# Fitting a nanobody to a HicB family antitoxin

How can one binder satisfy a strand's hydrogen-bonding groups, the nonpolar side chains between that strand and a helix, and the charges around both? That is the problem posed by this site on a type II toxin-antitoxin system HicB family antitoxin from unclassified Planctomycetaceae.

Target sequence: MTNLSAKNGSEEFKPLPQAAAESPVFSLNVHVCRTGEGVEAQAANLPGFSCCAADERTALQKLLAAVKNHVAGCLARGEVIEWIDPPKEPEDGMQHRVIPFHL

Starting nanobody: QVQLQESGGGLVQAGGSLRLSCAASGRTSSIDQMGWFRQAPGKEREFVAAIELIGGTTKYVDSVKGRFTISRDNSKNTVYLEMNSLKPEDTAVYYCGASDVRITGEIRPSYFQYWGQGTQVTVSS

Here is the predicted structure of the unmutated complex.
């Protein structure tokens, strides 16, 4: 049973599934640091994405939304997603977050 | 939500100039980058120019460097594309796009979350 747009990985499940063609799950790795005016967030496993916001939650929400849009676009056009594996190491003063997501 | 409205398209002879405008409205405080893209018949939408709204860093596709200039008007959340020395191959629908994030590498349409309806630019030979 496949739902192209909605399935979450831990759906409540009965005996054993066949489920397979479910929504893929991705991980976004992010480095965050405080700046003079808020928080900067940079994707660590995807090149070229960064943003700033007044607080960490907002910065992460912005970054995740942009990454989801990009991943969805790449899949729709059959383009390669430039995942960096393993993720970049954080620079001094940066903290690391991992955000699993599906489309 | 963010709405984008393009204007300034039209018909122009080769060698001519046009200026496109894109006004952003709605929840614009989260936007970090705006840009222009274009789509010719039968082709995919391609990047033309972008500007970071903080700092003003600009990027251009190679085919328009030296001919097109992207700029912004901070007081109205408006970006412009000044197009000079236009060629027939510049003919396309031009779309304004906006992103909640800053894209520092190669810019692709999938990086942008908000889009205008497009404005036609036709360059006759």
């Amino acid at each position: 049973m496949t739902n192209l747009s909605a399935k979450n990985g831990s759906e409540e499940f009965k005996p054993l599934p066949q489920a397979a063609a479910e929504s893929p799950v991705f991980s976004l790795n992010v480095h965050v640091c405080r700046t003079g005016e808020g928080v900067e967030a940079q994707a660590a496993n995807l090149p070229g994405f960064s943003c700033c916001a007044a607080d960490e939650r907002t910065a992460l929400q912005k970054l995740l939304a942009a990454v989801k849009n990009h991943v969805a676009g790449c899949l729709a056009r059959g383009e390669v997603i430039e995942w960096i594996d393993p993720p970049k190491e954080p620079e001094d003063g940066m903290q690391h977050r991992v955000i699993p997501f599906h489309l | 939500q963010v709405q984008l409205q393009e204007s300034g398209g039209g018909l122009v002879q080769a060698g001519g100039s046009l200026r496109l405008s894109c006004a952003a409205s709605g929840r614009t405080s989260s936007i970090d980058q705006m840009g222009w893209f274009r789509q010719a018949p039968g082709k995919e939408r391609e990047f033309v120019a972008a500007i970071e709204l903080i700092g003003g860093t600009t990027k251009y596709v190679d085919s328009v460097k030296g001919r097109f200039t992207i700029s912004r008007d901070n007081s109205k959340n408006t970006v412009y594309l000044e197009m000079n020395s236009l060629k027939p191959e510049d003919t396309a629908v031009y779309y304004c796009g906006a992103s909640d994030v800053r894209i520092t590498g190669e810019i692709r349409p999938s990086y942008f979350q908000y889009w205008g309806q497009g404005t036609q630019v036709t360059v006759s030979s």

All structures and outcomes here are computed predictions, and none has been checked by experiment. Numbering runs sequentially along each chain and follows no antibody scheme. Each replacement is made in the nanobody and judged against the running best, which changes only when a replacement is kept.

## Ser110→Thr

Q: In CDR3, Ser110 hydrogen-bonds to target Asn69 and His70 and rests against the latter. What does an added methyl group do?

A: It is expected to hurt badly. The model finds no reliable pose, perhaps because a branched side chain crowds the target helix.

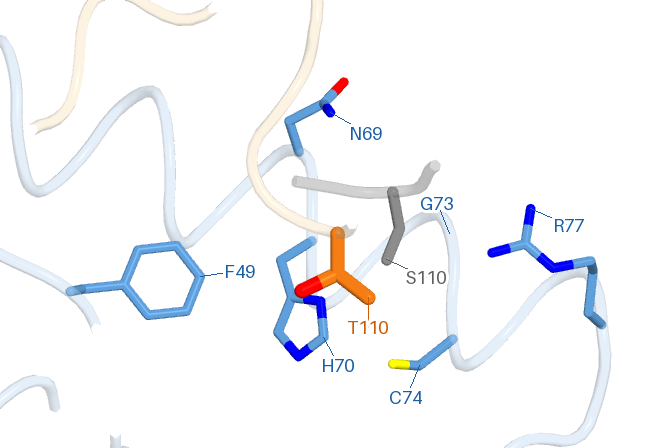
Ser110→Thr overlaid on the earlier pose, with the old side chain gray, the new one orange and target residues, including Asn69 and His70, blue. Dashes in these pictures mark polar contacts in a single prediction; some don't hold up in repeat predictions, and the text doesn't count them.

## Thr104→Asn

Q: Thr104 in CDR3 pairs backbone to backbone with target Gly48. How does asparagine compare?

A: By the model, binding is far less likely. No dependable pose emerges, so threonine's branching may help shape the loop for that bond.

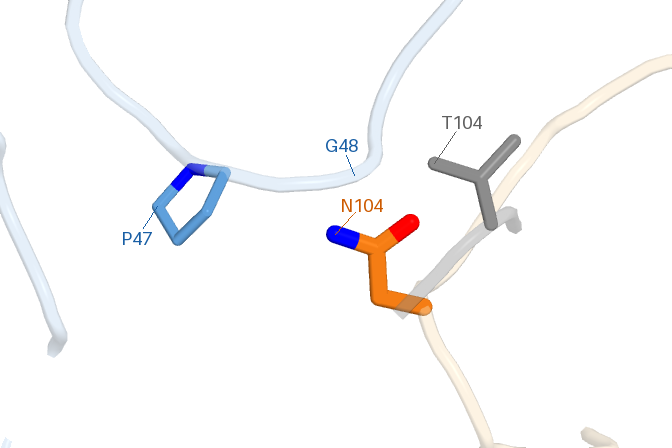
Thr104→Asn beside target Pro47 and Gly48.

## Tyr111→Phe

Q: Tyr111 in CDR3 lies against target Phe49 and His70. What follows from removing its hydroxyl?

A: Predicted binding is essentially unchanged. Phenylalanine touches the same two residues, suggesting that the hydroxyl adds little. Tyrosine stays in the running best.

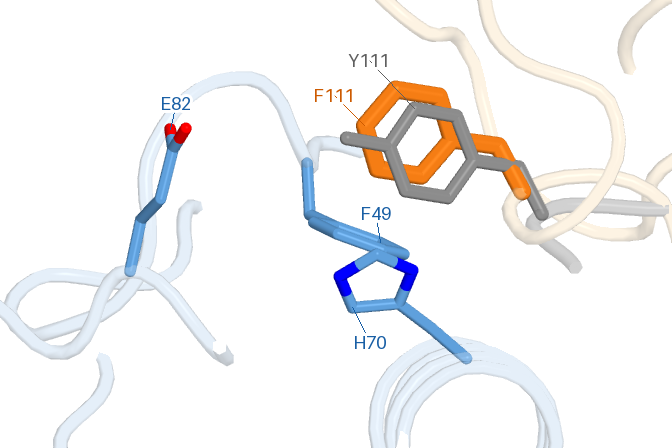
Tyr111→Phe with target Phe49, His70 and Glu82.

## Phe112→Thr

Q: Phe112 in CDR3 makes a backbone hydrogen bond to target Asn69. How does a small polar residue fare?

A: It is expected to help and is kept. The bond persists, and the binder's framework Glu44 no longer sits near target Glu79. Relief of that repulsion may contribute, though the local contacts explain nothing.

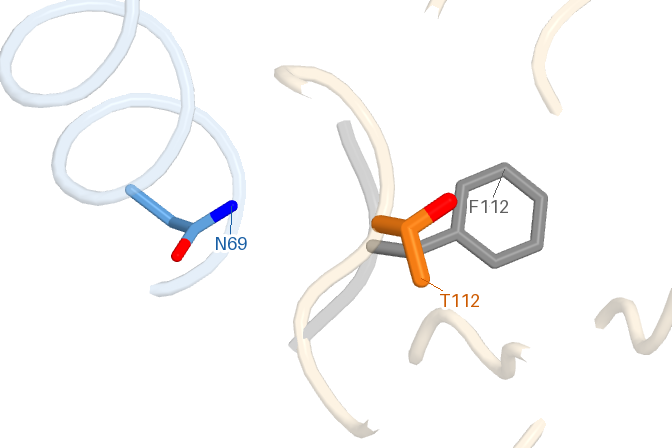
Phe112→Thr beside target Asn69.

## Tyr111→Glu

Q: Tyr111 now hydrogen-bonds to target Glu82 as well as touching Phe49 and His70. What happens with an acid here?

A: The design is more likely to bind, by the model, and becomes the running best. Glutamate retains the packing without the hydrogen bond, so a ring seems unnecessary. Binder Thr104 settles against target Gly48, possibly a better loop fit, although binder Arg108 loses its salt bridge to target Glu79.

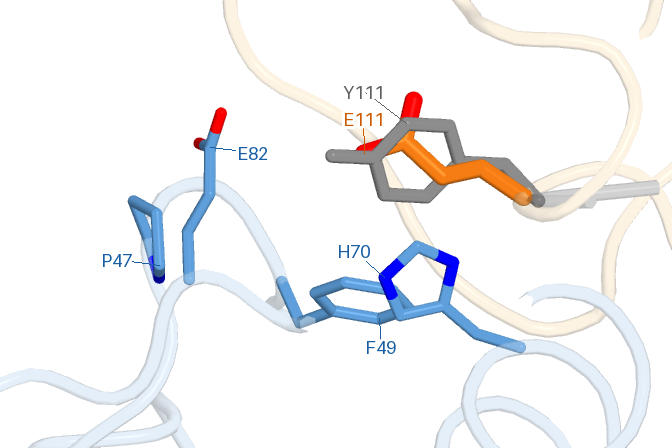
Tyr111→Glu among target Phe49, His70 and Glu82.

## Val101→Trp

Q: Val101 in CDR3 nestles among target Phe49, Cys51, Leu63 and Ala66. What does a larger hydrophobic group bring?

A: A steep drop in the modelled likelihood of binding. The nanobody cannot be placed with confidence, probably because the indole overfills this pocket.

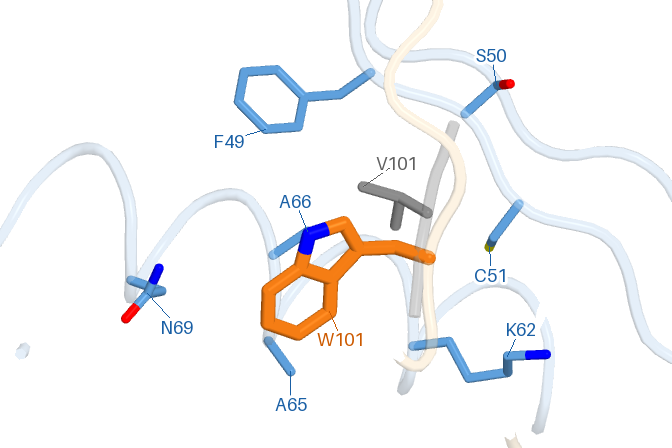
Val101→Trp with target Phe49, Cys51 and Ala66.

## Ser110→Glu

Q: Ser110 still bonds to target Asn69 and His70. How does a longer, charged side chain do?

A: It is expected to hurt. Glutamate reaches target Gly73 and forms a salt bridge with Arg77, but leaves His70. Binder Val101 and Glu111 both lose target Phe49, suggesting that the new ion pair comes with a displaced loop.

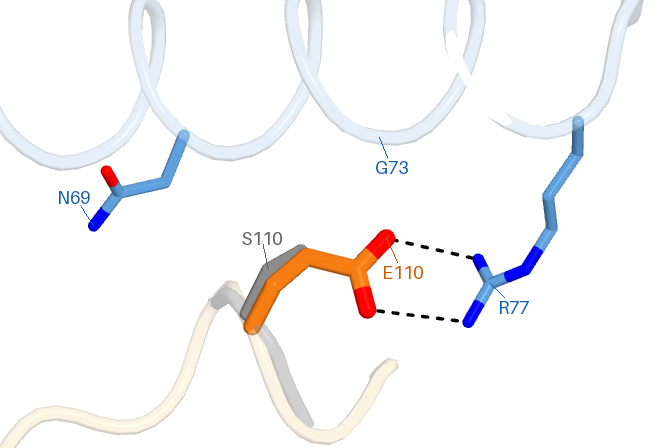
Ser110→Glu near target Asn69, Gly73 and Arg77, with the old binder overlaid on the new pose.

## Asp100→Glu

Q: Asp100 in CDR3 leans on target Lys62. Does one more methylene matter?

A: The model rates binding more likely, and the replacement is carried forward. The contacts are unchanged and do not explain the gain, though extra reach might position the acid better near the lysine.

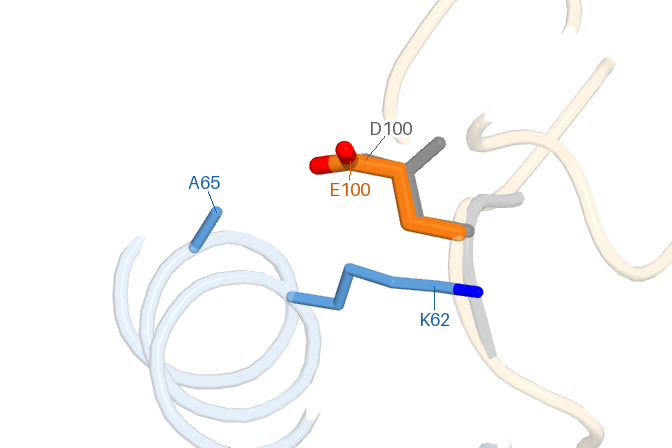
Asp100→Glu beside target Lys62 and Ala65.

## Glu111→Tyr

Q: Glu111 rests on target Phe49 and His70. What does restoring tyrosine do in this background?

A: It makes binding less likely, by the model. The hydrogen bond to target Glu82 returns, but binder Thr104 loses its packing against target Gly48, and binder Glu44 its salt bridge to target Arg77. Position 111 may act through the seating of other residues.

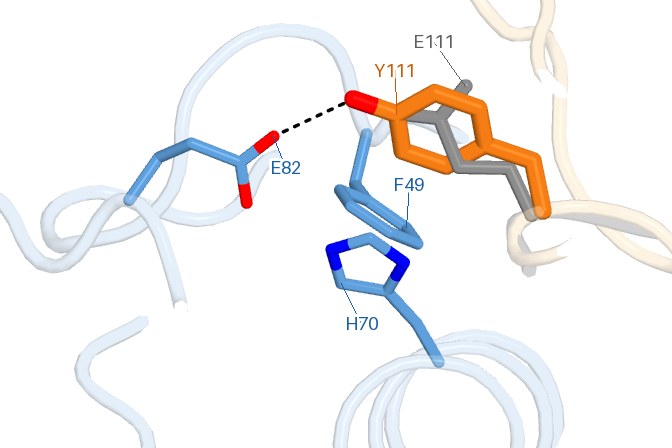
Glu111→Tyr with target Phe49, His70 and Glu82.

## Arg102→His

Q: Arg102 in CDR3 forms a salt bridge with target Glu40 and bonds to Ser50 through both backbone and side chain. How does histidine compare?

A: It is expected neither to help nor to hurt, so arginine stays. Of those links only the backbone bond survives, and binder Asp32 also loses its salt bridge to target Lys62. Arginine's charge appears dispensable.

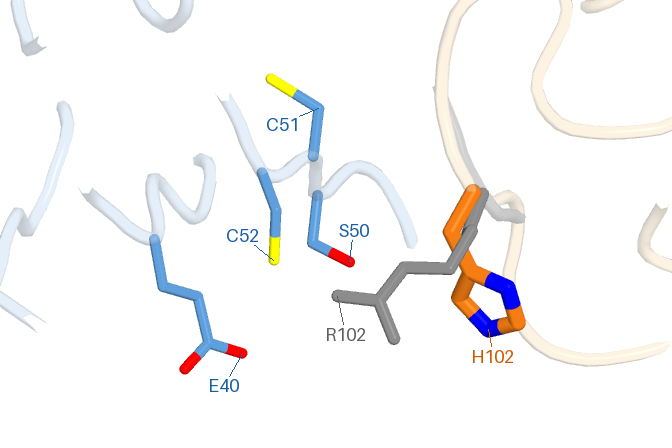
Arg102→His near target Glu40 and Ser50.

## Arg102→Ile

Q: What if isoleucine takes Arg102's place beside target Glu40 and Ser50?

A: Predicted binding becomes far less likely, with no trustworthy pose. Since histidine manages without the salt bridge, isoleucine's branching or nonpolar character is the likelier cause.

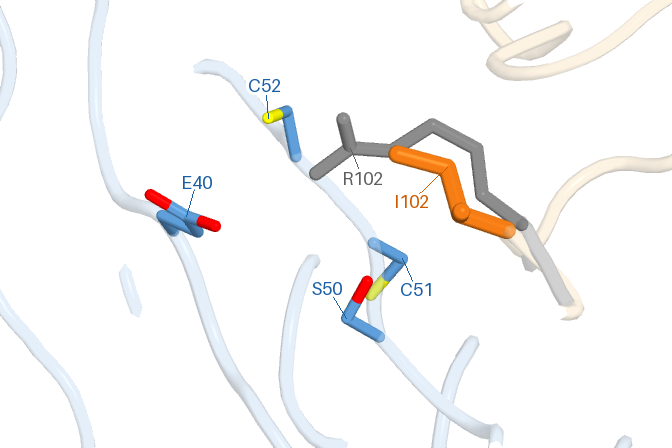
Arg102→Ile near target Glu40, Ser50 and Cys52.

## Gly105→Asn

Q: Gly105 in CDR3 has no lasting contact with the target. What comes of giving it a side chain?

A: This is expected to hurt greatly. Asparagine touches target Pro47 and Gly48, while binder Val101 and Thr104 lose packing. Glycine may permit a turn that seats its neighbours.

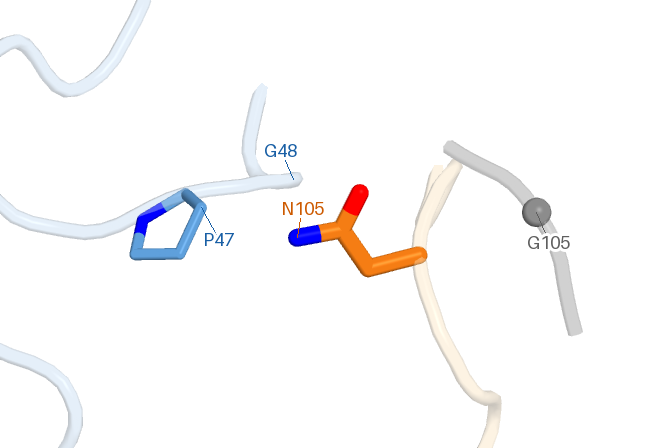
Gly105→Asn beside target Pro47 and Gly48.

## Arg102→Thr

Q: Arg102 engages target Glu40 and Ser50. How does a short, hydroxyl-bearing residue fare?

A: The model finds it far less likely to bind and settles on no clear pose. Threonine and isoleucine both branch at the β-carbon, unlike arginine and histidine, so shape may matter more than polarity.

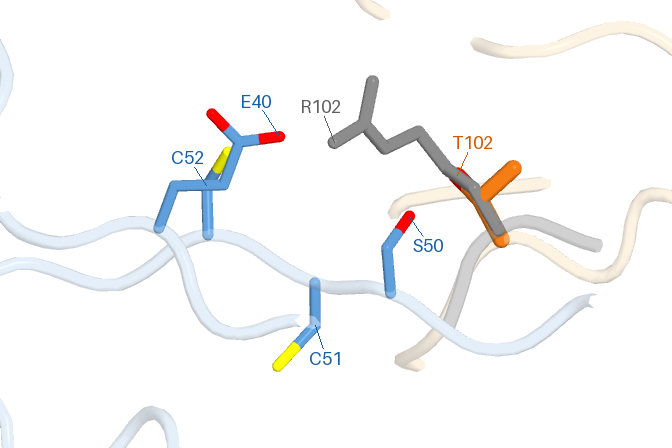
Arg102→Thr with target Glu40 and Ser50.

## Val101→Phe

Q: Val101 now touches target Phe49, Ser50, Cys51, Leu63 and Ala66. What does a phenyl ring do here?

A: It is expected to hurt severely. No convincing pose results, and the ring, like tryptophan's, is probably too bulky.

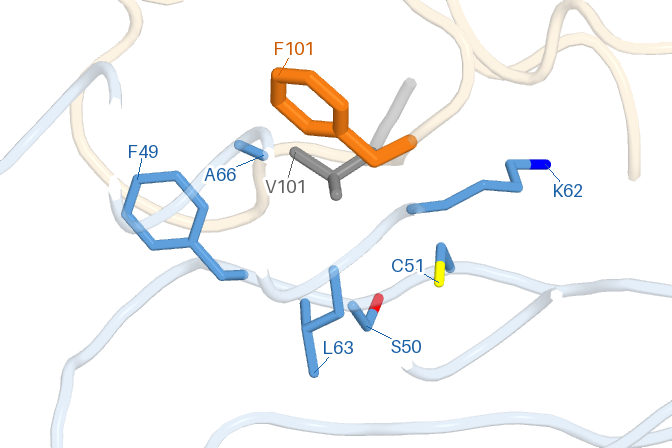
Val101→Phe among target Phe49, Cys51, Leu63 and Ala66.

## Ser30→Gly

Q: In CDR1, Ser30 makes a backbone hydrogen bond to target Lys62. What if its side chain goes?

A: Binding is about as likely as before, by the model, and serine stays. Glycine makes the same bond, which apparently needs no side chain.

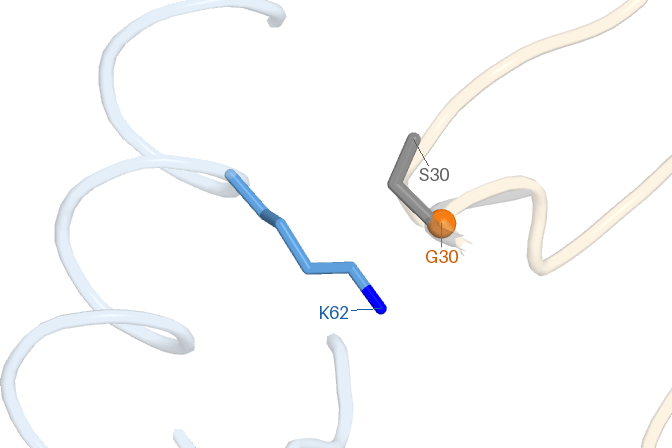
Ser30→Gly beside target Lys62.

## Ile103→Pro

Q: Ile103 in CDR3 presses against target Phe49. How does proline serve?

A: Proline is expected to do considerable harm, and the pose becomes uncertain. Its ring restricts the backbone and removes an amide hydrogen, which could disrupt the backbone pairing on either side.

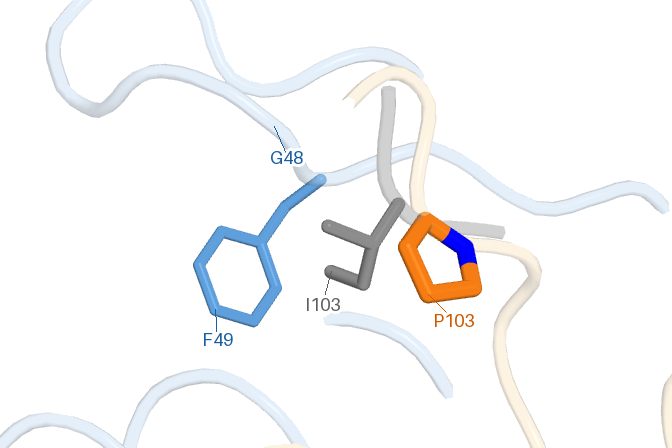
Ile103→Pro with target Gly48 and Phe49.

## Ser110→Trp

Q: Ser110 hydrogen-bonds to target Asn69 and His70. What happens with a large aromatic residue?

A: The modelled chance of binding falls sharply. Tryptophan lies against target Gly73 and Arg77, but serine's hydrogen bonds vanish and binder Val101 loses some packing. All three larger residues fare worse, suggesting that this close approach needs a small one.

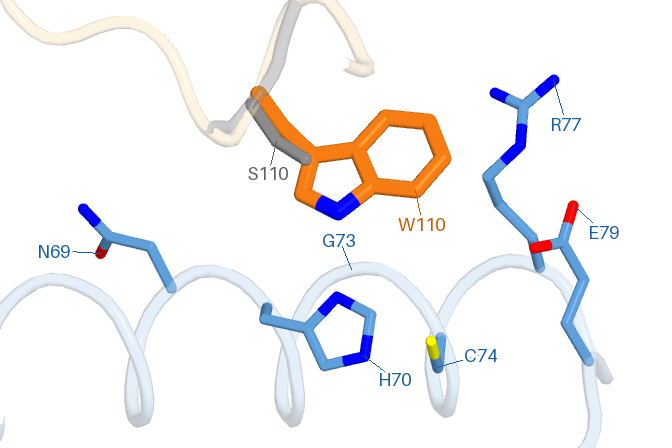
Ser110→Trp near target His70, Gly73 and Arg77, with the old binder overlaid on the new pose.

## Val101→Met

Q: Val101 occupies the pocket lined by target Phe49, Cys51, Leu63 and Ala66. How does flexible methionine compare?

A: It leaves the design far less likely to bind, by the model, and without a reliable pose. Flexibility apparently cannot make up for extra length.

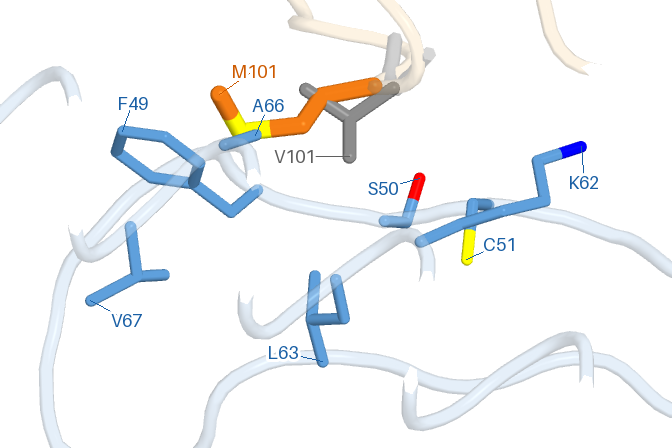
Val101→Met overlaid on the earlier pose, among target Phe49, Cys51, Leu63 and Ala66.

## Asp32→Leu

Q: Asp32 in CDR1 forms a salt bridge with target Lys62 and bonds to the backbone of Cys52. What does a nonpolar residue of similar shape do?

A: It is expected to hurt a great deal. Leucine touches target Cys51 and Cys52 but makes neither polar link, and binder Arg102 parts from target Glu40. The new packing probably cannot repay these combined losses.

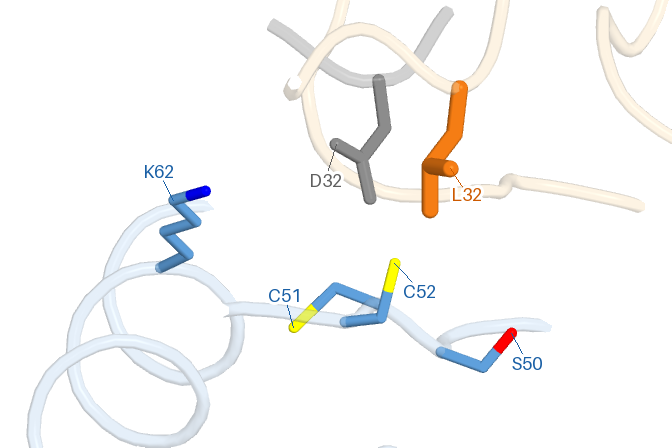
Asp32→Leu near target Cys51, Cys52 and Lys62.

## What this target wants

The best design overall carries Asp100→Glu, Tyr111→Glu and Phe112→Thr. By the model, it is far more likely to bind than the starting nanobody, and its interface is predicted with confidence.

Final nanobody: QVQLQESGGGLVQAGGSLRLSCAASGRTSSIDQMGWFRQAPGKEREFVAAIELIGGTTKYVDSVKGRFTISRDNSKNTVYLEMNSLKPEDTAVYYCGASEVRITGEIRPSETQYWGQGTQVTVSS

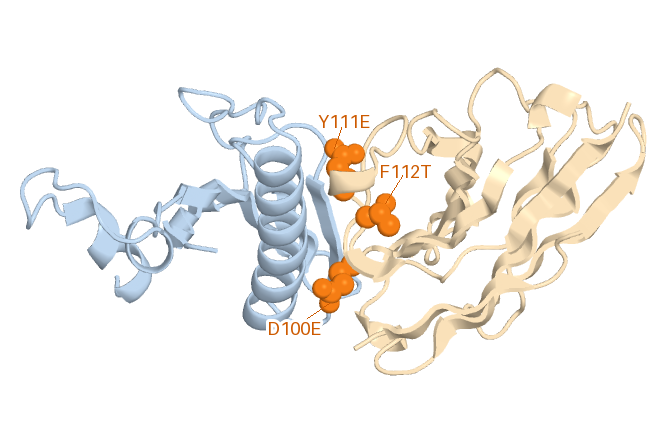
The final complex, with the target pale blue, the binder pale orange and the side chains changed from the start as orange spheres.

The predictions favor a CDR3 that grips both strand and helix. Compact Val101 fills the nonpolar pocket, Ile103 covers target Phe49, and binder positions 102 and 104 pair with the backbone of target Ser50 and Gly48. Arginine or histidine suits 102, threonine suits 104 and glycine suits 105. On the helix side, small Ser110 bonds to target Asn69 and His70, followed in the binder by glutamate at 111 and threonine at 112. The binder's acidic Asp32 and Glu100 are favored beside target Lys62.

The predictions argue against enlarging binder positions 101, 105 or 110, and against β-branching at 102, proline at 103, asparagine at 104 and leucine at 32. A new contact is a poor bargain when it unseats several existing ones.